Antibody Binding to Ribosomal Silencing Factor RsfS

The target, RsfS from Pseudomonadota: MNTDQITAAVVEAIEDIKGQDIVVLDVSAQSSLFERMVIASADSTRQTKAIAHNVQEKLKEAGIPDQGIEGLASGEWVLLDLGSVIVHVMQPAVRQYYNLEALWSAAADQRSRRQSEA

The starting antibody Fv: VH: EVQLVESGGGLVQPGRSLRLSCTASGFTFSKRFMDWVRQAPGKGLEWVAEIRSWTLLYHTEYAESVKGRFTISRDDSKSIVYLQMNSLRTEDTALYYCTRTISDGDDPPPRNAMDVWGKGTTVTVSS VL: DIQMTQSPSSVSASVGDRVTITCRASQSISNRLNWYQQKPGKAPKLLIYKASTLHSGVPSRFSGSGSGTDFTLTISSLQPEDFASYFCQQAKQAPFTFGGGTKVEME

The predicted pose of the binder on its target:
Amino acid sequence: MNTDQITAAVVEAIEDIKGQDIVVLDVSAQSSLFERMVIASADSTRQTKAIAHNVQEKLKEAGIPDQGIEGLASGEWVLLDLGSVIVHVMQPAVRQYYNLEALWSAAADQRSRRQSEA
Amino acid sequence: EVQLVESGGGLVQPGRSLRLSCTASGFTFSKRFMDWVRQAPGKGLEWVAEIRSWTLLYHTEYAESVKGRFTISRDDSKSIVYLQMNSLRTEDTALYYCTRTISDGDDPPPRNAMDVWGKGTTVTVSS
Amino acid sequence: DIQMTQSPSSVSASVGDRVTITCRASQSISNRLNWYQQKPGKAPKLLIYKASTLHSGVPSRFSGSGSGTDFTLTISSLQPEDFASYFCQQAKQAPFTFGGGTKVEME
């Protein structure tokens, strides 16, 4: 599976468990170590864990076993490493504090501004 | 053995630049958040900067007193953290510690507690 | 910035004493509070994080309590190796500010 296919499977697995506010970021310009970041929210720590387990199982069934998972004990923020795709399932307050989308958006805005000025 | 070794400190004049290095060993460096903490002679501890892991796009945070002048960076292939210090002031005089943020394995995000400290490298900014 | 007010600034105590150090945050930090010990000429050592969780290898005579804005480090029976300076640090949001420190000295 290529990165786009992995990303689609991840998003579907998050939606299966009613994950919220799903954002997919293309981070290939910011990182040489992975290509996509998928960020989603859950209302409870139990739902966060359920989403992470479903992503892990669905990608394993598709031949993409994870390379690591962190945060399952608390469930406030679960990080799943699928190689080219990194998945963050975060409670809304944690997501707001770290604000990973803003970092990507700022970089994208700078690049778009430079291109439109050319 | 887990170890952090700082280098690059020295005596510099105000307005000049200095780059600190911290070499890490004995743990999976790329997964950890890394911080710099400083201690002026006879004073308490002051958090300076943090750089996060590659999975968080190496996001950085700075103390207001150094923002715009200092840059934290890392090279995961060499297990090194850097602190580039520009426009140095006399109030930047301190012992600079490289620190590792604790990872409770099952409790991300890291709790921003520093579980491993180097011995520090001294920076003196004086005319 | 979240300001951390630590008290007392120093305490004189004898081996076997119960020592209590307090730390107050300028706003709620929930349980995001760390405690460190520093001996002269040495780097700090992590004692406690998440207000009450002992770091690996820390003796059980150390305990932490509190939530919100008011936190306490307690040494139940002071030992000779416990004469040192102690610092709290909030870990809720950057900048991750430290308290001013408390020096525990031999009486």

The site on RsfS is largely hydrophobic. Strand residues Met37, Trp77, Leu79 and Ile86 join loop residues Val27, Leu33 and Phe34 and helical residues Tyr97, Tyr98 and Leu103. Glu70, Asp81, His88 and the loop from Gly71 to Ser74 offer polar partners.

Antibody residues are labelled heavy or light and numbered sequentially along each chain; unlabelled residues belong to RsfS. Each mutant is compared with the parent sequence, the best design so far, and its edits carry forward only where stated. All structures and binding outcomes here are computational estimates, not measurements.

1. Heavy Tyr58 to Val is paired with light Lys92 to Ile. The original residues only graze Leu33 and Tyr97, respectively. The mutant ranks worse. The valine has no stable contact, the isoleucine still grazes Tyr97, and heavy Thr55 loses its packing on Ile86. The tyrosine may brace its loop, although either edit could be responsible.

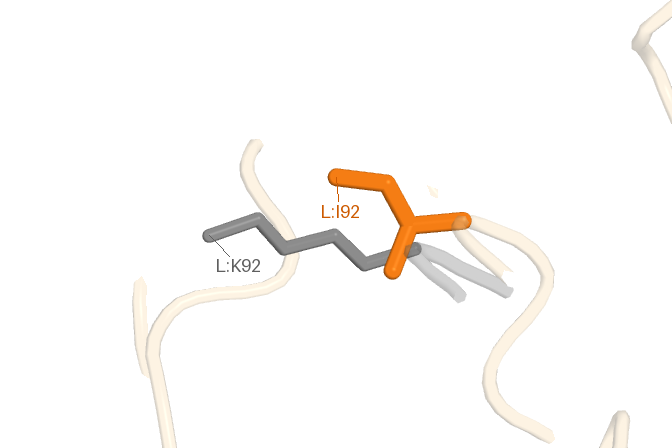
Light Lys92 to Ile, with the old side chain gray and the new one orange; target residues, blue in close-ups, are too distant to appear here. Throughout, dashed lines are the polar contacts of just the one model drawn; some don't hold up in repeat predictions, and the text doesn't count them.

2. Heavy Leu56 to Ser replaces a side chain resting against Trp77 and Leu100. The edit is predicted to be severely damaging. No reliable bound arrangement emerges, so new contacts cannot be assigned. A small polar serine probably cannot cover the hydrophobic surface that leucine buries.

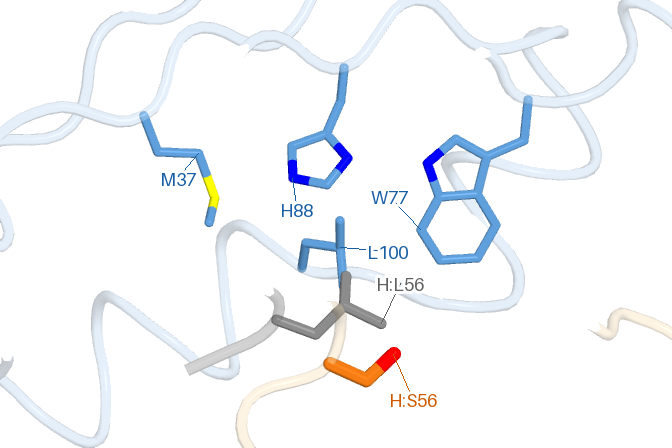
Heavy Leu56 to Ser, with target Met37, Trp77, His88 and Leu100.

3. Heavy Pro108 to Phe changes a CDR-H3 residue lying against Glu70 and Gly71. It is predicted to improve binding and enters the parent sequence. The phenylalanine keeps the Glu70 contact and reaches Trp77 and Leu79, so its larger ring likely buries strand surface beyond the reach of proline.

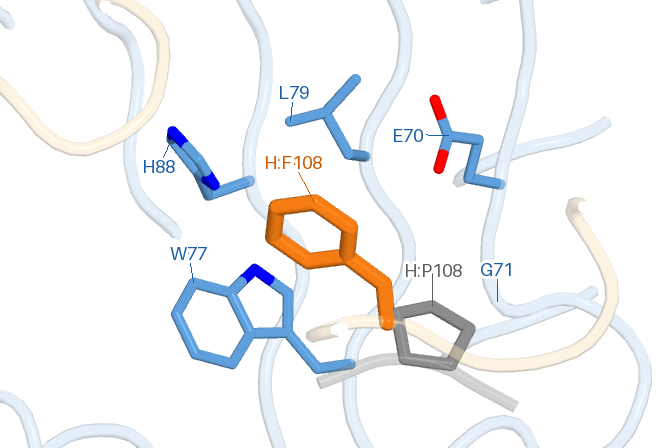
Heavy Pro108 to Phe, with target Glu70, Gly71, Trp77 and Leu79.

4. Heavy Lys31 to Val accompanies heavy Asp107 to Glu. The lysine forms a salt bridge with Asp81, while the aspartate brushes Gly71, Ala73 and Ser74. This mutant ranks far worse. Valine makes no lasting contact, and glutamate only skims Glu70 and Gly71. Losing the charge pair is a plausible cause, though the longer acid may also contribute.

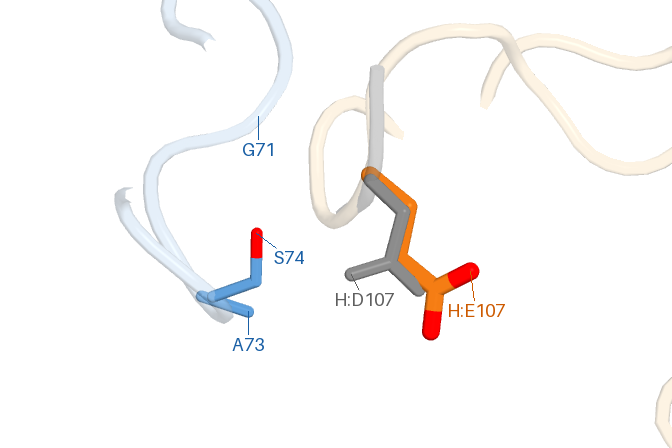
Heavy Asp107 to Glu, with target Gly71, Ala73 and Ser74.

5. Heavy Leu57 to Asn comes with heavy Phe108 to Tyr. The leucine contacts Val27, Met37, Leu103 and Trp104, and the phenylalanine contacts Glu70, Trp77 and Leu79. The pair is predicted to be tolerated, with no gain. Tyrosine preserves the ring's contacts. Asparagine stays against Trp104 and hydrogen-bonds to the Leu103 backbone, perhaps offsetting both reduced packing and a lost hydrogen bond between heavy Thr55 and His88.

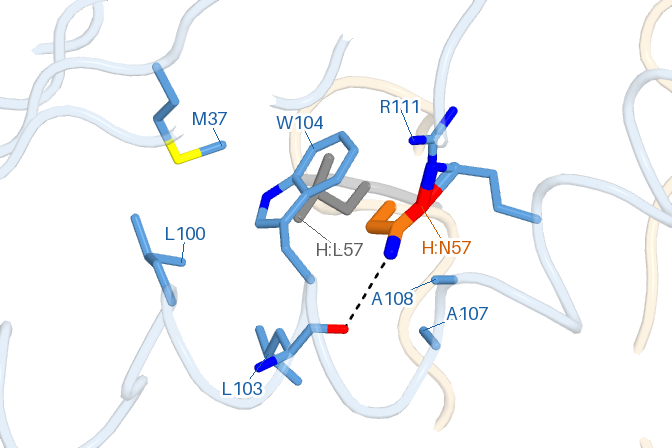
Heavy Leu57 to Asn, with target Met37, Leu100, Leu103 and Trp104.

6. Heavy His59 to Val is combined with heavy Asp106 to Leu. The histidine rests on Leu103, and the aspartate's backbone hydrogen-bonds to those of Leu72 and Ala73. Together the edits are expected to hurt. Valine retains Leu103, but the antibody shifts, and the new leucine takes over Glu70, Trp77 and Leu79 from heavy Phe108. Two hydrophobic side chains may be competing for one patch.

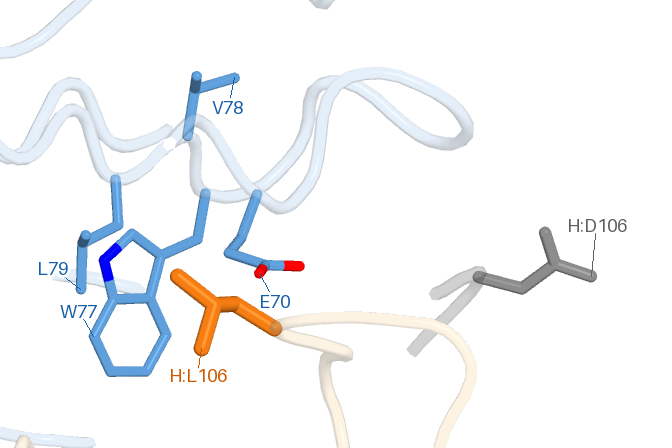
Heavy Asp106 to Leu, with the parent overlaid on the new pose, near target Glu70, Trp77 and Leu79.

7. Heavy Gly105 to Asp adds a side chain where the backbone hydrogen-bonds to Gly71. The mutant ranks about the same. Aspartate only grazes Gly71, while light Gln93 gains packing on Tyr97, possibly balancing the loss.

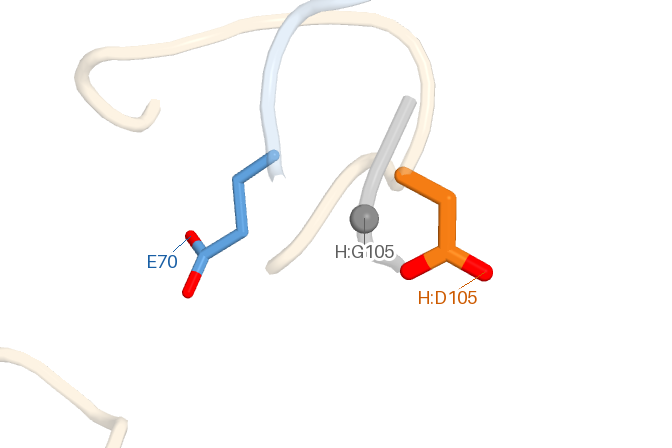
Heavy Gly105 to Asp, with target Glu70.

8. Heavy Asp107 to Arg and heavy Pro109 to Lys replace, respectively, a slight contact with the Gly71 loop and packing on Trp77. The combination is predicted to impair binding greatly. In a shifted pose, the arginine and heavy Lys31 form salt bridges with Glu70, and the new lysine's backbone bonds to Tyr98. These gains apparently cannot repay the loss of proline's rigidity and packing, or of the backbone bond between heavy Asp106 and Ala73.

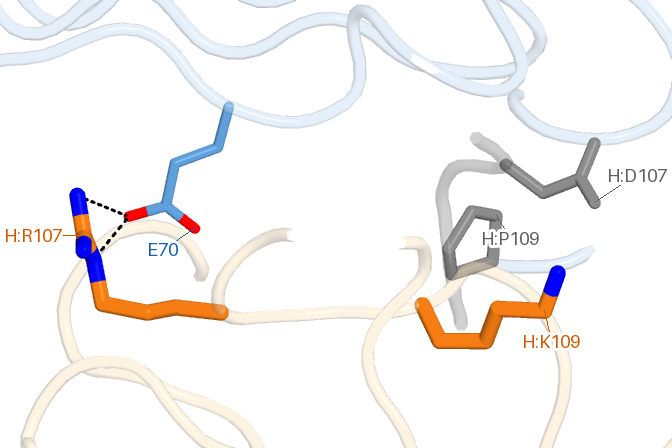
Heavy Asp107 to Arg and heavy Pro109 to Lys, with the parent overlaid on the new pose, near target Glu70.

9. Heavy Trp54 to Thr is tried with heavy Gly105 to Asp. The tryptophan covers Leu33, Phe34 and Ile86, and the glycine bonds to the Gly71 backbone. The result ranks worse. Threonine reaches only Leu33, and aspartate has no persistent partner. Since the glycine edit alone is neutral, the missing indole ring is the likelier cause.

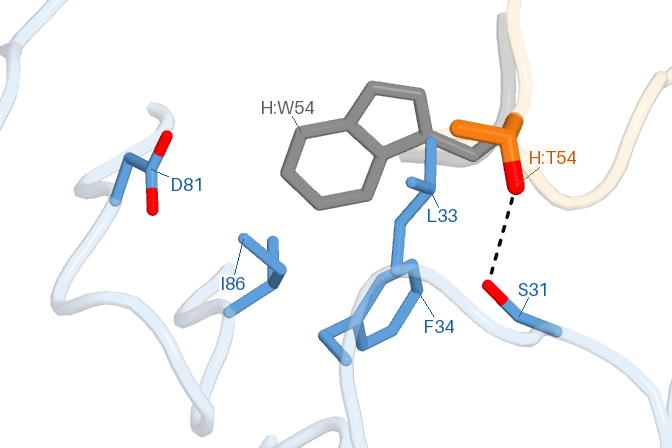
Heavy Trp54 to Thr, with target Leu33, Phe34, Asp81 and Ile86.

10. Heavy Ile102 to Phe and heavy Asn112 to His alter two residues without stable target contacts. The pair is predicted to be advantageous, and both edits are kept. Phenylalanine stays off the target and histidine just reaches Tyr98, but heavy Arg52 now packs against Tyr98 and heavy Trp54 against Asp81. The benefit may come indirectly, through loop shape.

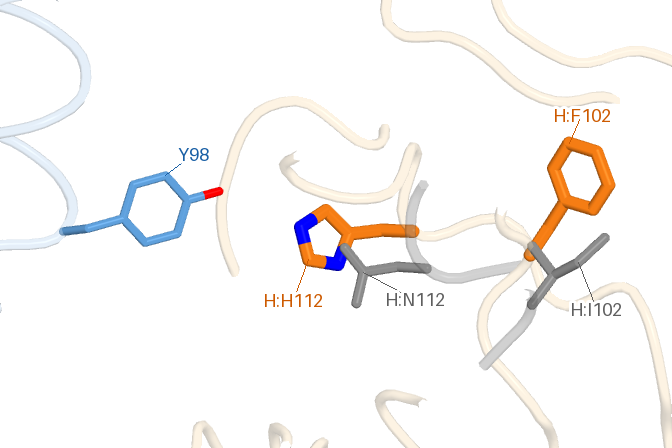
Heavy Asn112 to His and heavy Ile102 to Phe, with target Tyr98.

11. Heavy Gly105 to Asp returns alongside heavy Arg111 to His. The glycine now lacks a regular contact, and the arginine only brushes Ser74. This mutant ranks better and becomes the parent sequence. Neither new residue engages the target consistently, so contacts do not explain the gain.

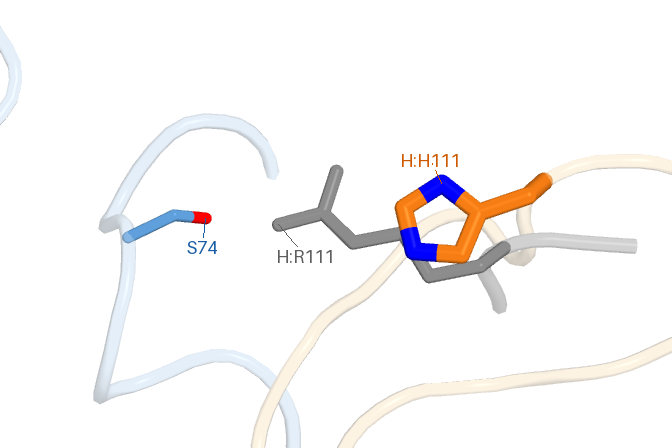
Heavy Arg111 to His, with target Ser74.

12. Heavy Trp54 to Val is paired with light Ala94 to Trp. The original tryptophan spans Leu33, Phe34, Asp81 and Ile86, and the alanine's backbone bonds to Tyr97. The edits are predicted to impair binding. Light Trp94 keeps that bond and adds packing on Tyr97 and Tyr98, but valine holds only Leu33 and Phe34. Heavy Arg52 and heavy His112 lose contacts with Tyr98, as does heavy Thr55 with Leu79. Shrinking heavy Trp54 again looks costly, though the added light-chain bulk could also disturb its neighbours.

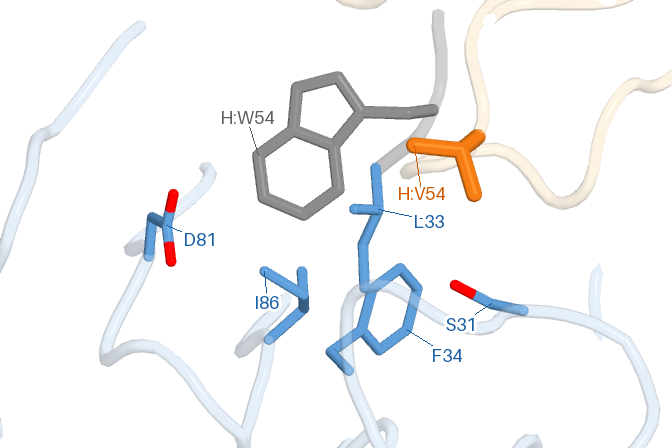
Heavy Trp54 to Val, with target Leu33, Phe34, Asp81 and Ile86.

13. Light Gln93 to Leu changes a residue that leans on Tyr97. Predicted binding is essentially unchanged. Leucine lies against the same ring, suggesting that this contact does not need the amide.

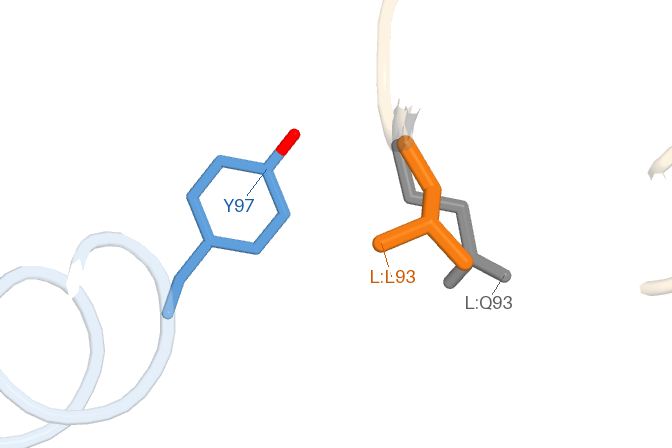
Light Gln93 to Leu, with target Tyr97.

14. Heavy Asp107 to Asn removes the charge from a residue that skims Ser74. The edit is predicted to be tolerated but is not kept. Asparagine grazes Glu70, heavy Lys31 forms a salt bridge there, and heavy Pro110 engages Trp77 and Tyr98. Meanwhile, heavy Arg52 and heavy Pro109 lose their packing on Tyr98, and heavy Thr55 its bond to His88. These exchanges seem to cancel.

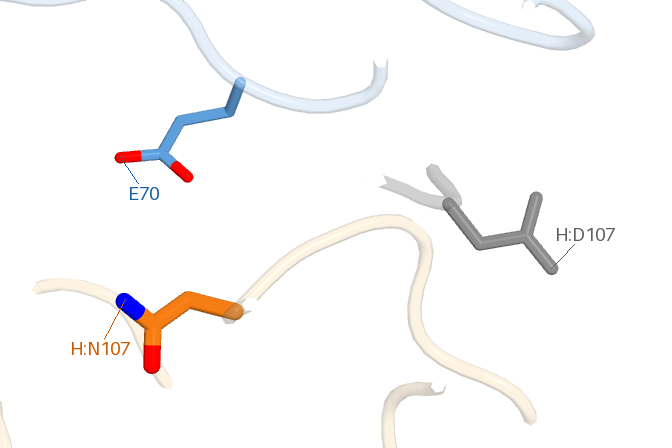
Heavy Asp107 to Asn, with the parent overlaid on the new pose, near target Glu70.

15. Heavy Ser53 to Thr adds a methyl group to a residue with no sustained target contact. It is expected to help and carries forward. Threonine makes no such contact either, so the reason is uncertain. Its branched side chain might steady CDR-H2 next to heavy Trp54.

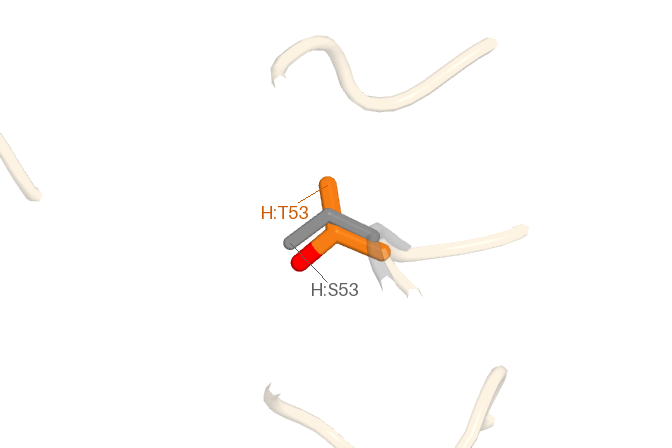
Heavy Ser53 to Thr, with no target residue near enough to draw.

16. Heavy Thr101 to Glu introduces a charge at another position without a stable target partner. The mutant ranks better, and the edit is kept. Glutamate also stays off the target. However, heavy Asp107 trades a hydrogen bond with Ser74 for one with the Gly71 backbone, heavy Arg52 switches from packing on Tyr98 to bonding with its backbone, and heavy His112 loses its bond to Tyr98. An indirect adjustment of CDR-H3 is plausible.

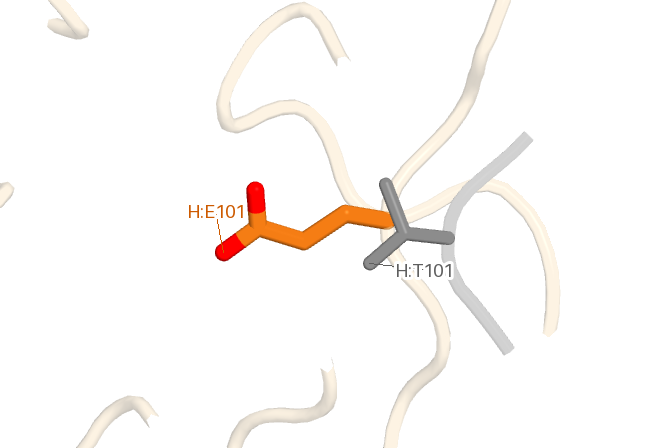
Heavy Thr101 to Glu, with no target residue near enough to draw.

Mutant 16 is the best design overall: VH: EVQLVESGGGLVQPGRSLRLSCTASGFTFSKRFMDWVRQAPGKGLEWVAEIRTWTLLYHTEYAESVKGRFTISRDDSKSIVYLQMNSLRTEDTALYYCTREFSDDDDFPPHHAMDVWGKGTTVTVSS VL: DIQMTQSPSSVSASVGDRVTITCRASQSISNRLNWYQQKPGKAPKLLIYKASTLHSGVPSRFSGSGSGTDFTLTISSLQPEDFASYFCQQAKQAPFTFGGGTKVEME

It ranks far better than the start, and its interface is predicted with confidence. All its edits are in the heavy chain: Ser53 to Thr, Thr101 to Glu, Ile102 to Phe, Gly105 to Asp, Pro108 to Phe, Arg111 to His and Asn112 to His.

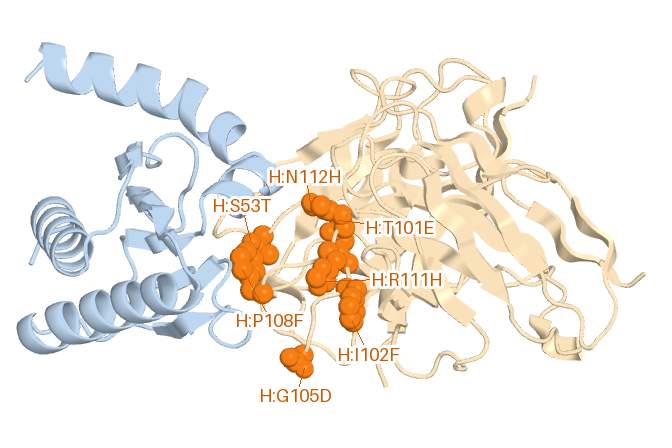
The final complex, with the target pale blue, the antibody pale orange and side chains that differ from the start as orange spheres.

Against RsfS, the predictions favor a largely hydrophobic CDR-H2. Heavy Trp54 lays a large ring over Leu33, Phe34 and Ile86, heavy Thr55 meets Leu79 and His88, and heavy Leu56 supplies nonpolar bulk against Trp77. Heavy Leu57 covers Val27, Phe34 and Met37, although asparagine appears acceptable there.

In CDR-H3, they favor an aromatic ring at heavy position 108 against Trp77, followed by heavy Pro109 between Trp77 and Tyr98. A short polar residue, Asp or Asn, suits heavy position 107 beside the Gly71 loop. The light chain mainly contacts Tyr97, and edits just outside the interface, such as heavy Thr53 and heavy Glu101, also improve predicted binding.

The predictions argue against small side chains at heavy positions 54 and 56. With less certainty, because the edits come in pairs, they also discourage removing the charge of heavy Lys31, placing a competing hydrophobic residue at heavy position 106, and making heavy positions 107 and 109 basic.